# Fitting a helical minibinder against a DUF3077 domain

The target is a DUF3077 domain-containing protein from *Stenotrophomonas*, possibly just one domain of it. The binder is a 79-residue minibinder built mostly from helices. Structures and outcomes alike are computed here; nothing was measured in a laboratory, and whether any of these designs really binds is unknown.

Target sequence: MNAKHVPFPGSGHNDPANTEDAVPDSHGFIANLQRIGAGASSDGHPWPEPKLPIGRRIQLADADCALAGLRIVHEVMLAAERSRQHGGPEHDVGPRVMEGLMMACLELGTHAAERVRPR

Starting design: MSELKAFLEIVADVLEINDLDDEDIIEELKEVVDSVDDDDDDDDEDVIEAFEKIIELARGTGTYYFYQIVLNILEYLLS

The two are predicted to dock like this:
């Protein structure tokens, strides 16, 4: 069980990046998530290219985990929209939840793209 | 807080239908959904605390990132 090092960075800026300079030092929260380094991809196995440097394998494992989360967020968004179209009002998640899901998609996609980019 | 309950119900359903997590974790999430009172603000702290337990159970899995996103959305809704 290699559960100890998979925080996903980037969540500390729910605001646009331009507006976070007044926030108290939130690097502690994000840094704690990042220090739990990912040795494992979303399926629990190490990234399978053993010739890559360990840092690169961790980046790709992190991107894989972000893409897995993105797929689940898309499933939730699809289900929420279907419930809005076909369900009663008690099944409507509301526009704030939908905006949060859209923000999550943007963050997860951006995070994954940054991790797969060659450095 | 009917929007919160609707959201968490969908989250639980998606995880169960796609077989994306342990049945014990999904059942714990369903208990959180059942505990949400539509008009009781005191439930917000209990929901967050219960959800934090779920995050600890999911640590080291692909669903861990998803649960962090759900927590961020919950905090956004409560702001």
């Amino acid at each position: 069980m290699n559960a100890k090092h998979v925080p996903f960075p980037g969540s500390g800026h729910n605001d646009p990046a331009n507006t976070e300079d007044a926030v108290p030092d939130s690097h502690g929260f994000i840094a704690n998530l990042q220090r739990i380094g990912a040795g494992a991809s979303s399926d629990g196995h190490p990234w399978p290219e053993p010739k890559l440097p360990i840092g690169r394998r961790i980046q790709l494992a992190d991107a894989d985990c972000a893409l897995a989360g993105l797929r689940i967020v898309h499933e939730v968004m699809l289900a929420a929209e279907r419930s809005r179209q076909h369900g009663g009002p008690e099944h409507d998640v509301g526009p704030r939840v939908m905006e949060g899901l859209m923000m999550a998609c943007l963050e997860l996609g951006t995070h994954a793209a940054e991790r797969v980019r060659p450095r | 807080m009917s929007e919160l309950k609707a959201f968490l119900e969908i989250v639980a359903d998606v995880l169960e239908i796609n077989d994306l997590d342990d049945e014990d974790i999904i059942e714990e999430l369903k208990e959180v959904v059942d505990s949400v009172d539509d008009d009781d603000d005191d439930d917000d702290e209990d929901v967050i605390e219960a959800f934090e337990k779920i995050i600890e159970l999911a640590r080291g899995t692909g669903t861990y990132y998803f649960y962090q996103i759900v927590l961020n959305i919950l905090e956004y809704l409560l702001s």

In its modelled pose, the starting design laid its first and fourth helices against the target. On helix 1, Glu3, Ala6 and Phe7 sat near a target stretch running from His91 to Val97, while Ile10, Val11 and Val14 lined up along a target helix containing Glu75, Val76, Ala79 and Ala80. Leu20, in the loop that follows, touched the target's Ile72.

On helix 4, Tyr64 and Tyr65 met the target's Val6, and Tyr65 also reached Cys65. Phe66 and Ile69 lay along Val73 and its neighbors, and Ile73, Tyr76 and Leu77 covered the region from Arg96 to Leu101. Most of this contact was hydrophobic, with a few hydrogen bonds from Tyr76 at the edge.

Each variant below was built on the best design so far, called the parent.

## 1. Phe7Pro + Phe66Leu

There was reason to expect that Phe7Pro + Phe66Leu would make binding to the target much weaker. In the parent, Phe7 on helix 1 rested on the target's Val97, and Phe66 on helix 4 covered Ile72, Val73 and Val76. The model could not place the variant reliably, so its new contacts are unknown. One likely factor is that proline fits poorly inside a helix, though the loss of the second aromatic ring may matter too. The starting design remained the parent.

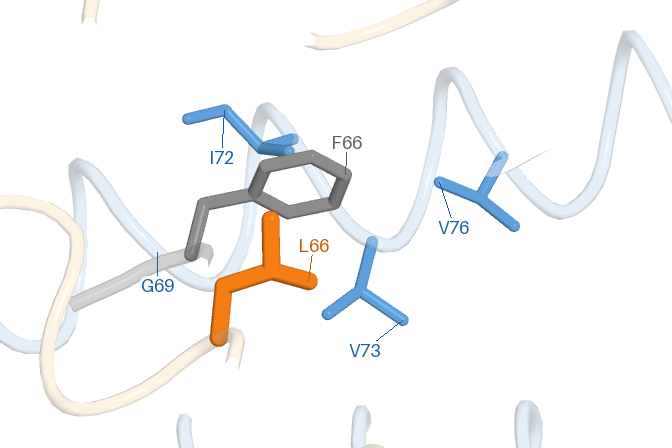
Phe66Leu beside the target's Gly69, Ile72, Val73 and Val76, with the old side chain in gray, the new one in orange and the target's residues in blue. In every panel, a dashed line is a polar contact in that particular model; the description keeps to bonds found in a majority of the models.

## 2. Ala6Met + Phe7His + Glu9Asp + Val11Ile

If Ala6Met + Phe7His + Glu9Asp + Val11Ile were made together, binding of this binder to the target would probably be badly compromised. All four positions are on helix 1. Ala6 had touched the target's His91 and Val93, Phe7 had touched Val97, and Val11 had touched Val76; Glu9 had no steady contact. No dependable placement came out of the model. Histidine is smaller and more polar than phenylalanine, which may suit the hydrophobic Val97 less well, but the four changes cannot be separated. The parent was unchanged.

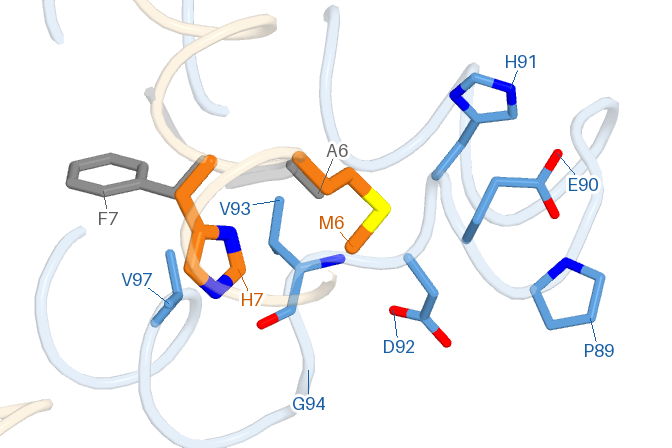
Phe7His and Ala6Met, with the variant laid onto the earlier design's pose, near the target's His91, Asp92, Val93 and Val97.

## 3. Val11Ala + Val14Gly

It would seem that Val11Ala + Val14Gly left affinity for the target much lower. Both valines faced the same target helix from helix 1: Val11 against Val76, and Val14 against Glu75 and Val76. The predicted pose was too uncertain to show what replaced those contacts. The plainest inference is that both substitutions stripped away hydrophobic bulk where the target offers a hydrophobic side chain. The starting design stayed as the parent.

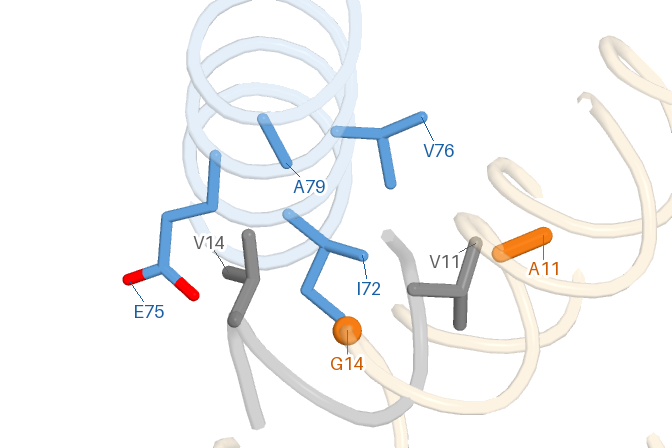
Val14Gly and Val11Ala beside the target's Ile72, Glu75, Val76 and Ala79.

## 4. Val14Leu + Ile69Phe

There was reason to expect that Val14Leu + Ile69Phe would make binding to the target weaker. Here the side chains grew instead of shrinking. Val14 had sat against the target's Glu75 and Val76, and Ile69 on helix 4 against Val73, Ala104 and Leu108. Again the model gave no trustworthy placement. The added bulk may have been hard to fit in one or both places, but the pair does not show which. The parent carried on unaltered.

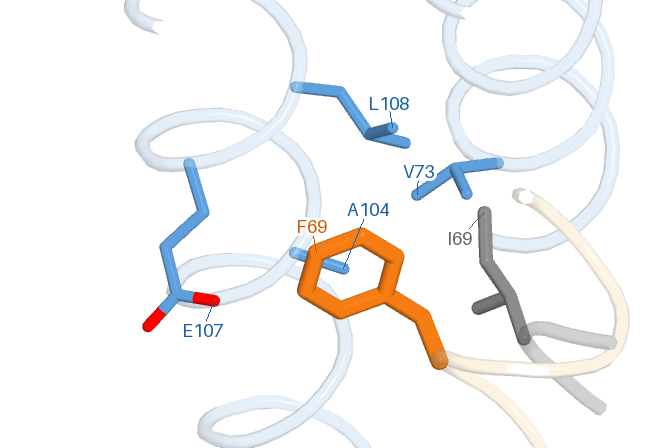
Ile69Phe beside the target's Val73, Ala104, Glu107 and Leu108.

## 5. Phe7Trp + Tyr65His

If Phe7Trp + Tyr65His were made, binding of this binder to the target would probably be severely compromised. Phe7 had met the target's Val97, while Tyr65 on helix 4 had met Val6 and Cys65. The variant's position on the target could not be predicted with confidence. Both replacements are aromatic, but tryptophan is larger than phenylalanine and histidine smaller than tyrosine, so a mismatch in size is a reasonable guess. Neither substitution was kept.

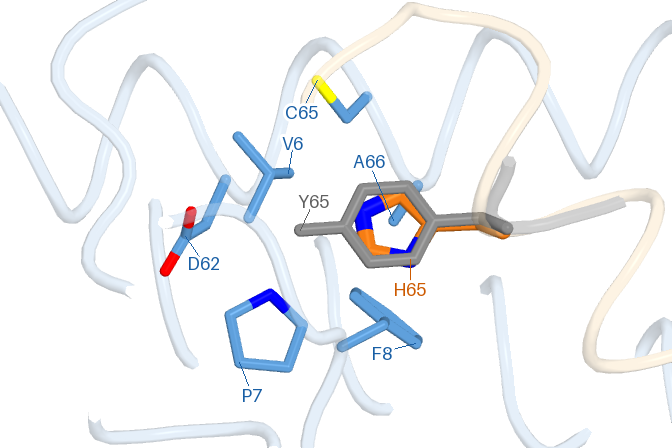
Tyr65His, with the variant laid onto the earlier design's pose, near the target's Val6, Asp62, Cys65 and Ala66.

## 6. Ala6Ile + Leu77Asn

It would seem that Ala6Ile + Leu77Asn left affinity for the target higher. Ile6 kept Ala6's contacts with the target's His91 and Val93 and added Asp92. At the far end of helix 4, Asn77 stayed against Arg96 and Val97, as Leu77 had, and its side chain gained a hydrogen bond to the backbone of Val97. The pose also shifted, bringing Phe7 against Val76 and Leu101. A larger hydrophobic side chain at position 6 plausibly helped, though it was not tested alone. Both substitutions were carried forward into the new parent.

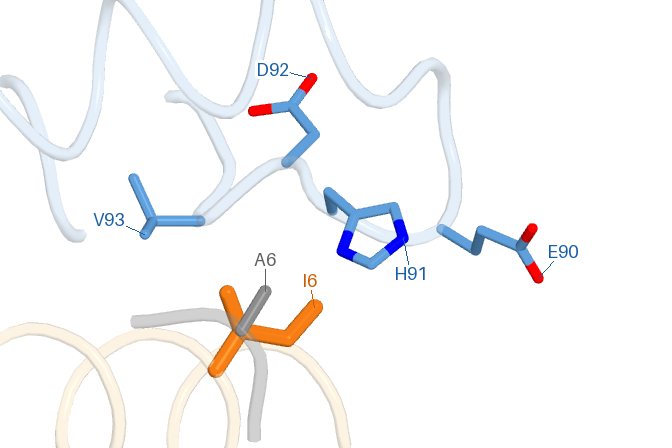
Ala6Ile beside the target's Glu90, His91, Asp92 and Val93.

## 7. Ile6Ser + Phe7Asn

There was reason to expect that Ile6Ser + Phe7Asn would make binding to the target far weaker. In the parent, Ile6 covered the target's His91, Asp92 and Val93, while Phe7 lay among Val76, Val97 and Leu101. The model lost any firm placement of the binder. Two small polar side chains had replaced two hydrophobic ones facing mostly hydrophobic neighbors, which probably cost contact. The parent kept Ile6 and Phe7.

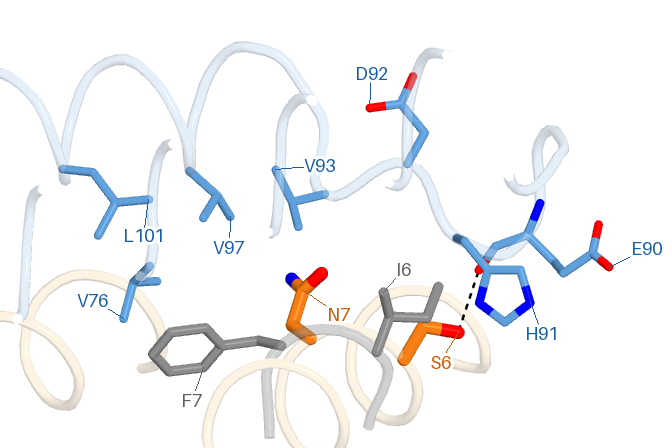
Phe7Asn and Ile6Ser beside the target's Val76, His91, Val93, Val97 and Leu101.

## 8. Gly62Lys + Tyr76Arg

If Gly62Lys + Tyr76Arg were made, binding of this binder to the target would probably be improved. Gly62, in the loop before helix 4, had only grazed the target's Ser42; Lys62 lay firmly against it. At position 76, the backbone hydrogen bond to Arg96 survived, but tyrosine's hydrogen bond to Glu99 and its contacts with Gly100 and Met103 were lost. Elsewhere, Phe7 reached Val93, Tyr65 formed a hydrogen bond to Asp62, and Asn77 exchanged its packing against Arg96 for a hydrogen bond. The longer side chain at position 62 may have contributed, but the pair leaves credit undivided. Both substitutions joined the parent.

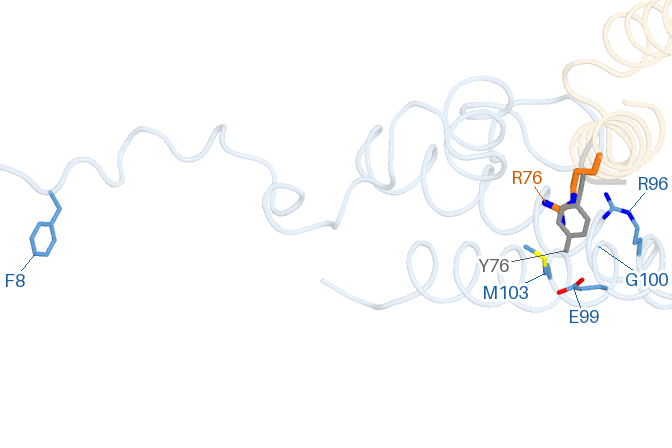
Tyr76Arg beside the target's Arg96, Glu99, Gly100 and Met103.

## 9. Phe7Arg + Tyr65Gln

It would seem that Phe7Arg + Tyr65Gln left affinity for the target far lower. Phe7 now had four hydrophobic target neighbors: Val76, Val93, Val97 and Leu101. Tyr65 lay against Leu33, Cys65, Ala66 and Leu108, and was hydrogen-bonded to Asp62. No reliable pose emerged for the variant. A positive charge placed among the hydrophobic residues around position 7 is a likely problem, and losing the ring at 65 may be another. The parent retained both aromatics.

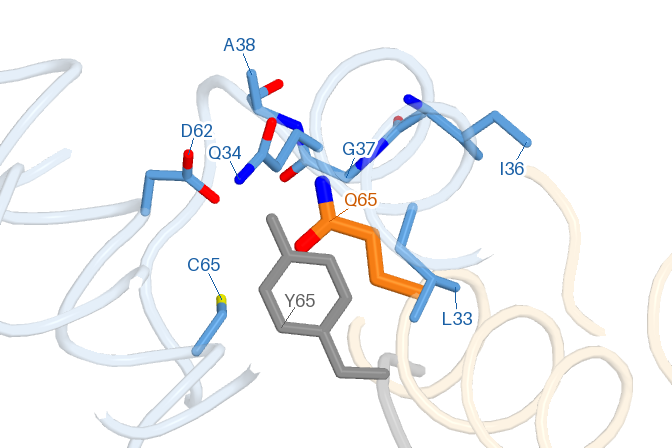
Tyr65Gln, with the variant laid onto the earlier design's pose, near the target's Leu33, Ile36, Asp62 and Cys65.

## 10. Ile10Leu + Leu15Glu + Leu20Met + Gln68Asn

There was reason to expect that Ile10Leu + Leu15Glu + Leu20Met + Gln68Asn would make binding to the target much weaker. This time the pose was clear, though shifted. Leu10 kept the target's Ala79 and Ala80 but lost Val76. Glu15 still brushed Ile72, as Leu15 had, and Met20 held the same residue. Gln68's slight contact with Phe29 disappeared, while Ile6 regained Val93 and the binder's Asn18 formed a hydrogen bond to Glu75. These modest changes do not account for so large a predicted loss. None of the four was adopted.

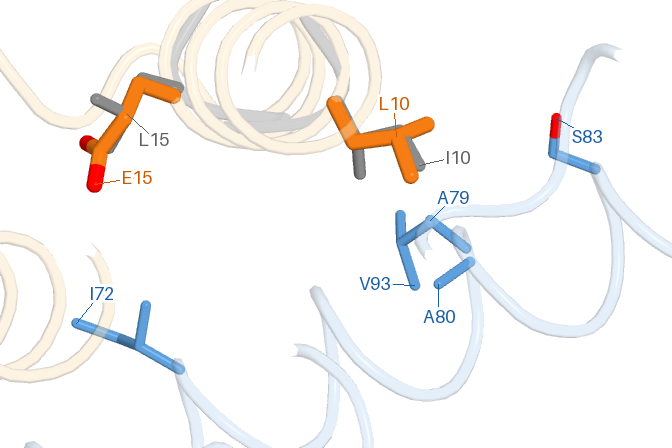
Ile10Leu and Leu15Glu, with the old binder laid onto the new pose, near the target's Ile72, Ala79, Ala80 and Val93.

## 11. Phe7Tyr + Arg59Tyr + Tyr65Asp + Phe66Leu

If Phe7Tyr + Arg59Tyr + Tyr65Asp + Phe66Leu were made, binding of this binder to the target would probably be severely compromised. Phe7, Tyr65 and Phe66 all made substantial contact in the parent, with Phe66 against the target's Ile72, Val73 and Val76. Arg59, in the loop, only skimmed Ile36. The variant could not be placed with any certainty. Tyr65Asp stands out chemically, since it would put a negative charge near the target's own Asp62, but three other changes came with it. The parent stayed put.

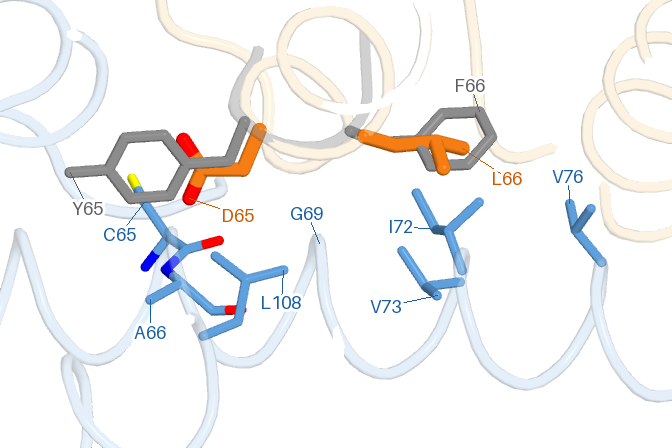
Tyr65Asp and Phe66Leu, with the variant laid onto the earlier design's pose, near the target's Cys65, Ile72, Val73, Val76 and Leu108.

## 12. Ala12Val + Asn72Ser

It would seem that Ala12Val + Asn72Ser left affinity for the target higher. Neither position, one on helix 1 and one on helix 4, had steady contact with the target before or after, and no other contact changed noticeably. The interface therefore does not explain the gain. An indirect effect through the binder's own fold is possible, but the contacts alone cannot confirm it. Val12 and Ser72 were carried into the new parent.

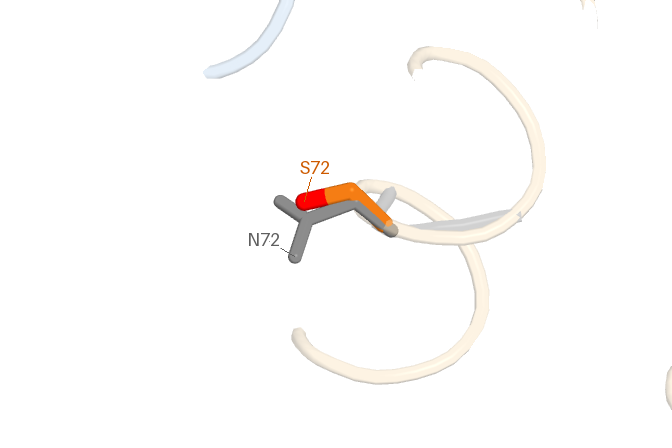
Asn72Ser, with the old binder laid onto the new pose; no target residue is close enough to be drawn.

## 13. Glu3Asn + Ile73Val

There was reason to expect that Glu3Asn + Ile73Val would make binding to the target weaker. At the start of helix 1, Glu3 had lain against the target's Val93 and Gly94. Asn3 kept Val93, with its side chain hydrogen-bonded to that residue's backbone, but lost Gly94. On helix 4, Val73 kept Val97 and Gly100 but not Leu101, and Asn77 lost its hydrogen bond to Arg96. Shorter side chains probably gave up some reach, although which substitution mattered more is open. The parent kept Glu3 and Ile73.

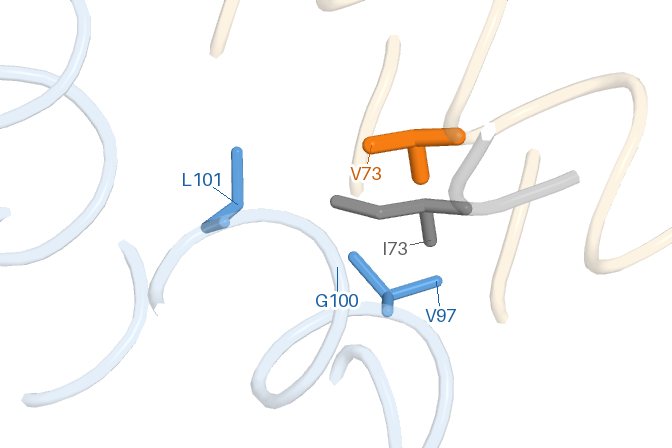
Ile73Val beside the target's Val97, Gly100 and Leu101.

## 14. Tyr64Phe + Ile69Ser + Ile73Val + Arg76Tyr

If Tyr64Phe + Ile69Ser + Ile73Val + Arg76Tyr were made, binding of this binder to the target would probably be improved. Position 64 had no steady contact either way. Ser69 only skimmed Val73, Ala104 and Leu108, a thinner contact than Ile69 had made. Val73 this time held all three of Ile73's neighbors: Val97, Gly100 and Leu101. Tyr76 kept the backbone hydrogen bond to Arg96, regained a hydrogen bond to Glu99, and lay against Arg96, Glu99 and Met103. Asn77's side chain bonded to the backbone of Val97 instead of to Arg96. Tyrosine's ability to pack and hydrogen-bond at once may have helped, but four changes came together. All four entered the parent.

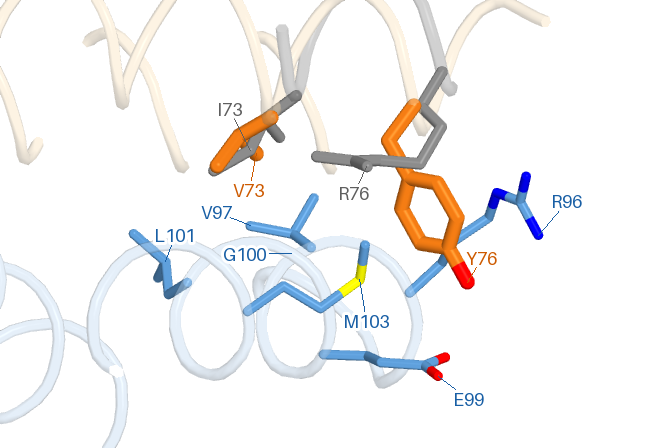
Arg76Tyr and Ile73Val beside the target's Arg96, Val97, Glu99, Leu101 and Met103.

## 15. Leu57Met + Lys62Val

It would seem that Leu57Met + Lys62Val left affinity for the target lower. Position 57, on helix 3, touched nothing on the target before or after. Lys62's firm contact with Ser42 gave way to faint ones with Ser42, Ala68, Gly69 and Ile72. Asn18 gained a hydrogen bond to Glu75, evidently without making up the difference. Valine's shorter side chain offers a plausible reason. Leu57 and Lys62 stayed in the parent.

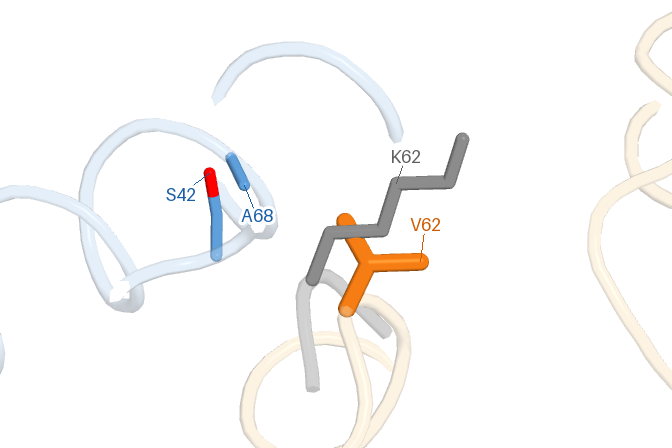
Lys62Val beside the target's Ser42 and Ala68.

## 16. Leu57Lys + Ala58Gln

There was reason to expect that Leu57Lys + Ala58Gln would make binding to the target neither stronger nor weaker. Both positions lie on helix 3, and neither had steady contact with the target in either version. A near-neutral prediction fits side chains that sit away from the interface. The substitutions were not carried forward.

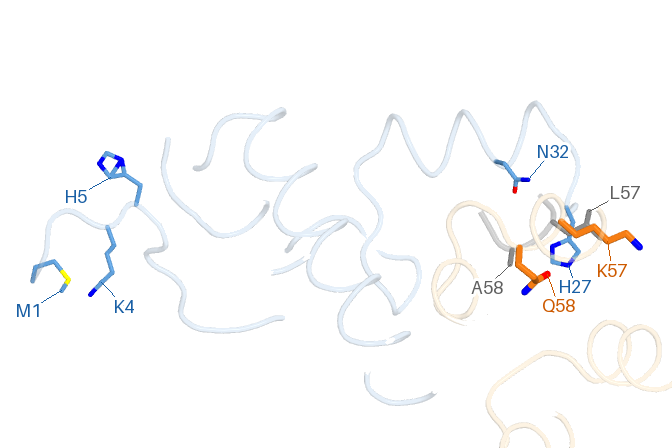
Leu57Lys and Ala58Gln, with the target's Met1, Lys4, His5, His27 and Asn32 nearby.

## 17. Lys62Pro + Tyr65Leu

If Lys62Pro + Tyr65Leu were made, binding of this binder to the target would probably be compromised. Pro62 still lay against Ser42. Tyr65, however, had been hydrogen-bonded to the target's Asp62 and His111 while also covering Cys65, Ala66 and Leu108; Leu65 kept only Cys65 and Ala66. Asn18 again gained a hydrogen bond to Glu75. Leucine cannot form tyrosine's side-chain hydrogen bonds, a likely part of the loss. The parent remained in place.

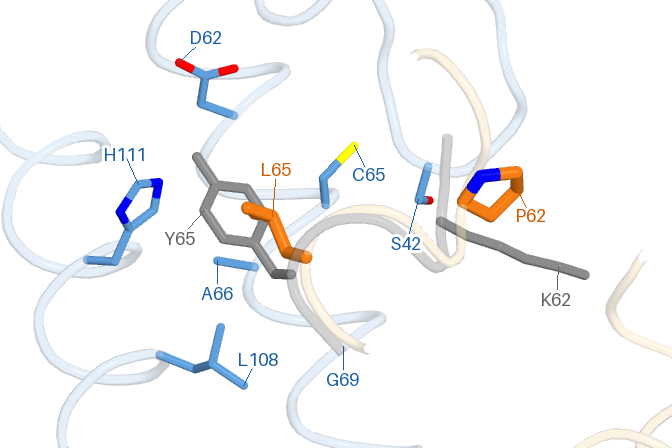
Tyr65Leu and Lys62Pro beside the target's Ser42, Asp62, Cys65, Ala66, Leu108 and His111.

## The best design

The best design overall was the parent established by variant 14, predicted to bind far more strongly than the starting design. It carried Ala6Ile, Ala12Val, Gly62Lys, Tyr64Phe, Ile69Ser, Asn72Ser, Ile73Val and Leu77Asn. Position 76 had returned to its original tyrosine.

Final design: MSELKIFLEIVVDVLEINDLDDEDIIEELKEVVDSVDDDDDDDDEDVIEAFEKIIELARGTKTFYFYQSVLSVLEYNLS

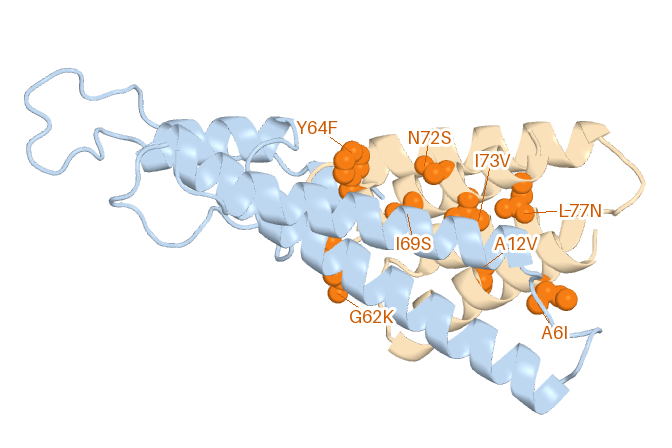
The whole final complex, with the target in pale blue, the binder in pale orange and the side chains that differ from the start as orange spheres.

## What this target wants from a binder

The predictions favor a hydrophobic face on helix 1. Position 7 should be phenylalanine, set among the target's Val76, Val93, Val97 and Leu101: proline, histidine, tryptophan, asparagine, arginine and tyrosine all appeared in much weaker variants, though always with other changes. Isoleucine suits position 6. Valine looks right at 14, where glycine and leucine both came with losses, again in company.

On helix 4, tyrosine is favored at 65, where it can both pack and hydrogen-bond to the target's Asp62 and His111. Histidine, glutamine, aspartate and leucine all accompanied weaker predictions. Phenylalanine at 66 is worth keeping, but leucine was tried there only when Phe7 had changed too. Asparagine at 77 offers polar contact with the Arg96–Val97 stretch.

Some positions call for less certainty. Lysine at 62 looks better than valine or proline, but no variant isolated it. Tyrosine at 76 makes the richer set of contacts, yet a switch to arginine also came with a gain. Valine at 73 appeared in both a weaker and a stronger variant. Serine at 69 was tolerated, while phenylalanine there is doubtful.

What to avoid, on these predictions, is polar or charged replacement of the central aromatics, and proline within helix 1. An extra hydrogen bond is no guarantee: the one from Asn18 to the target's Glu75 appeared only in variants predicted to be weaker. Positions 57 and 58 seem free to vary, and the gain that came with changes at 12 and 72 is a reminder that contacts do not tell the whole story.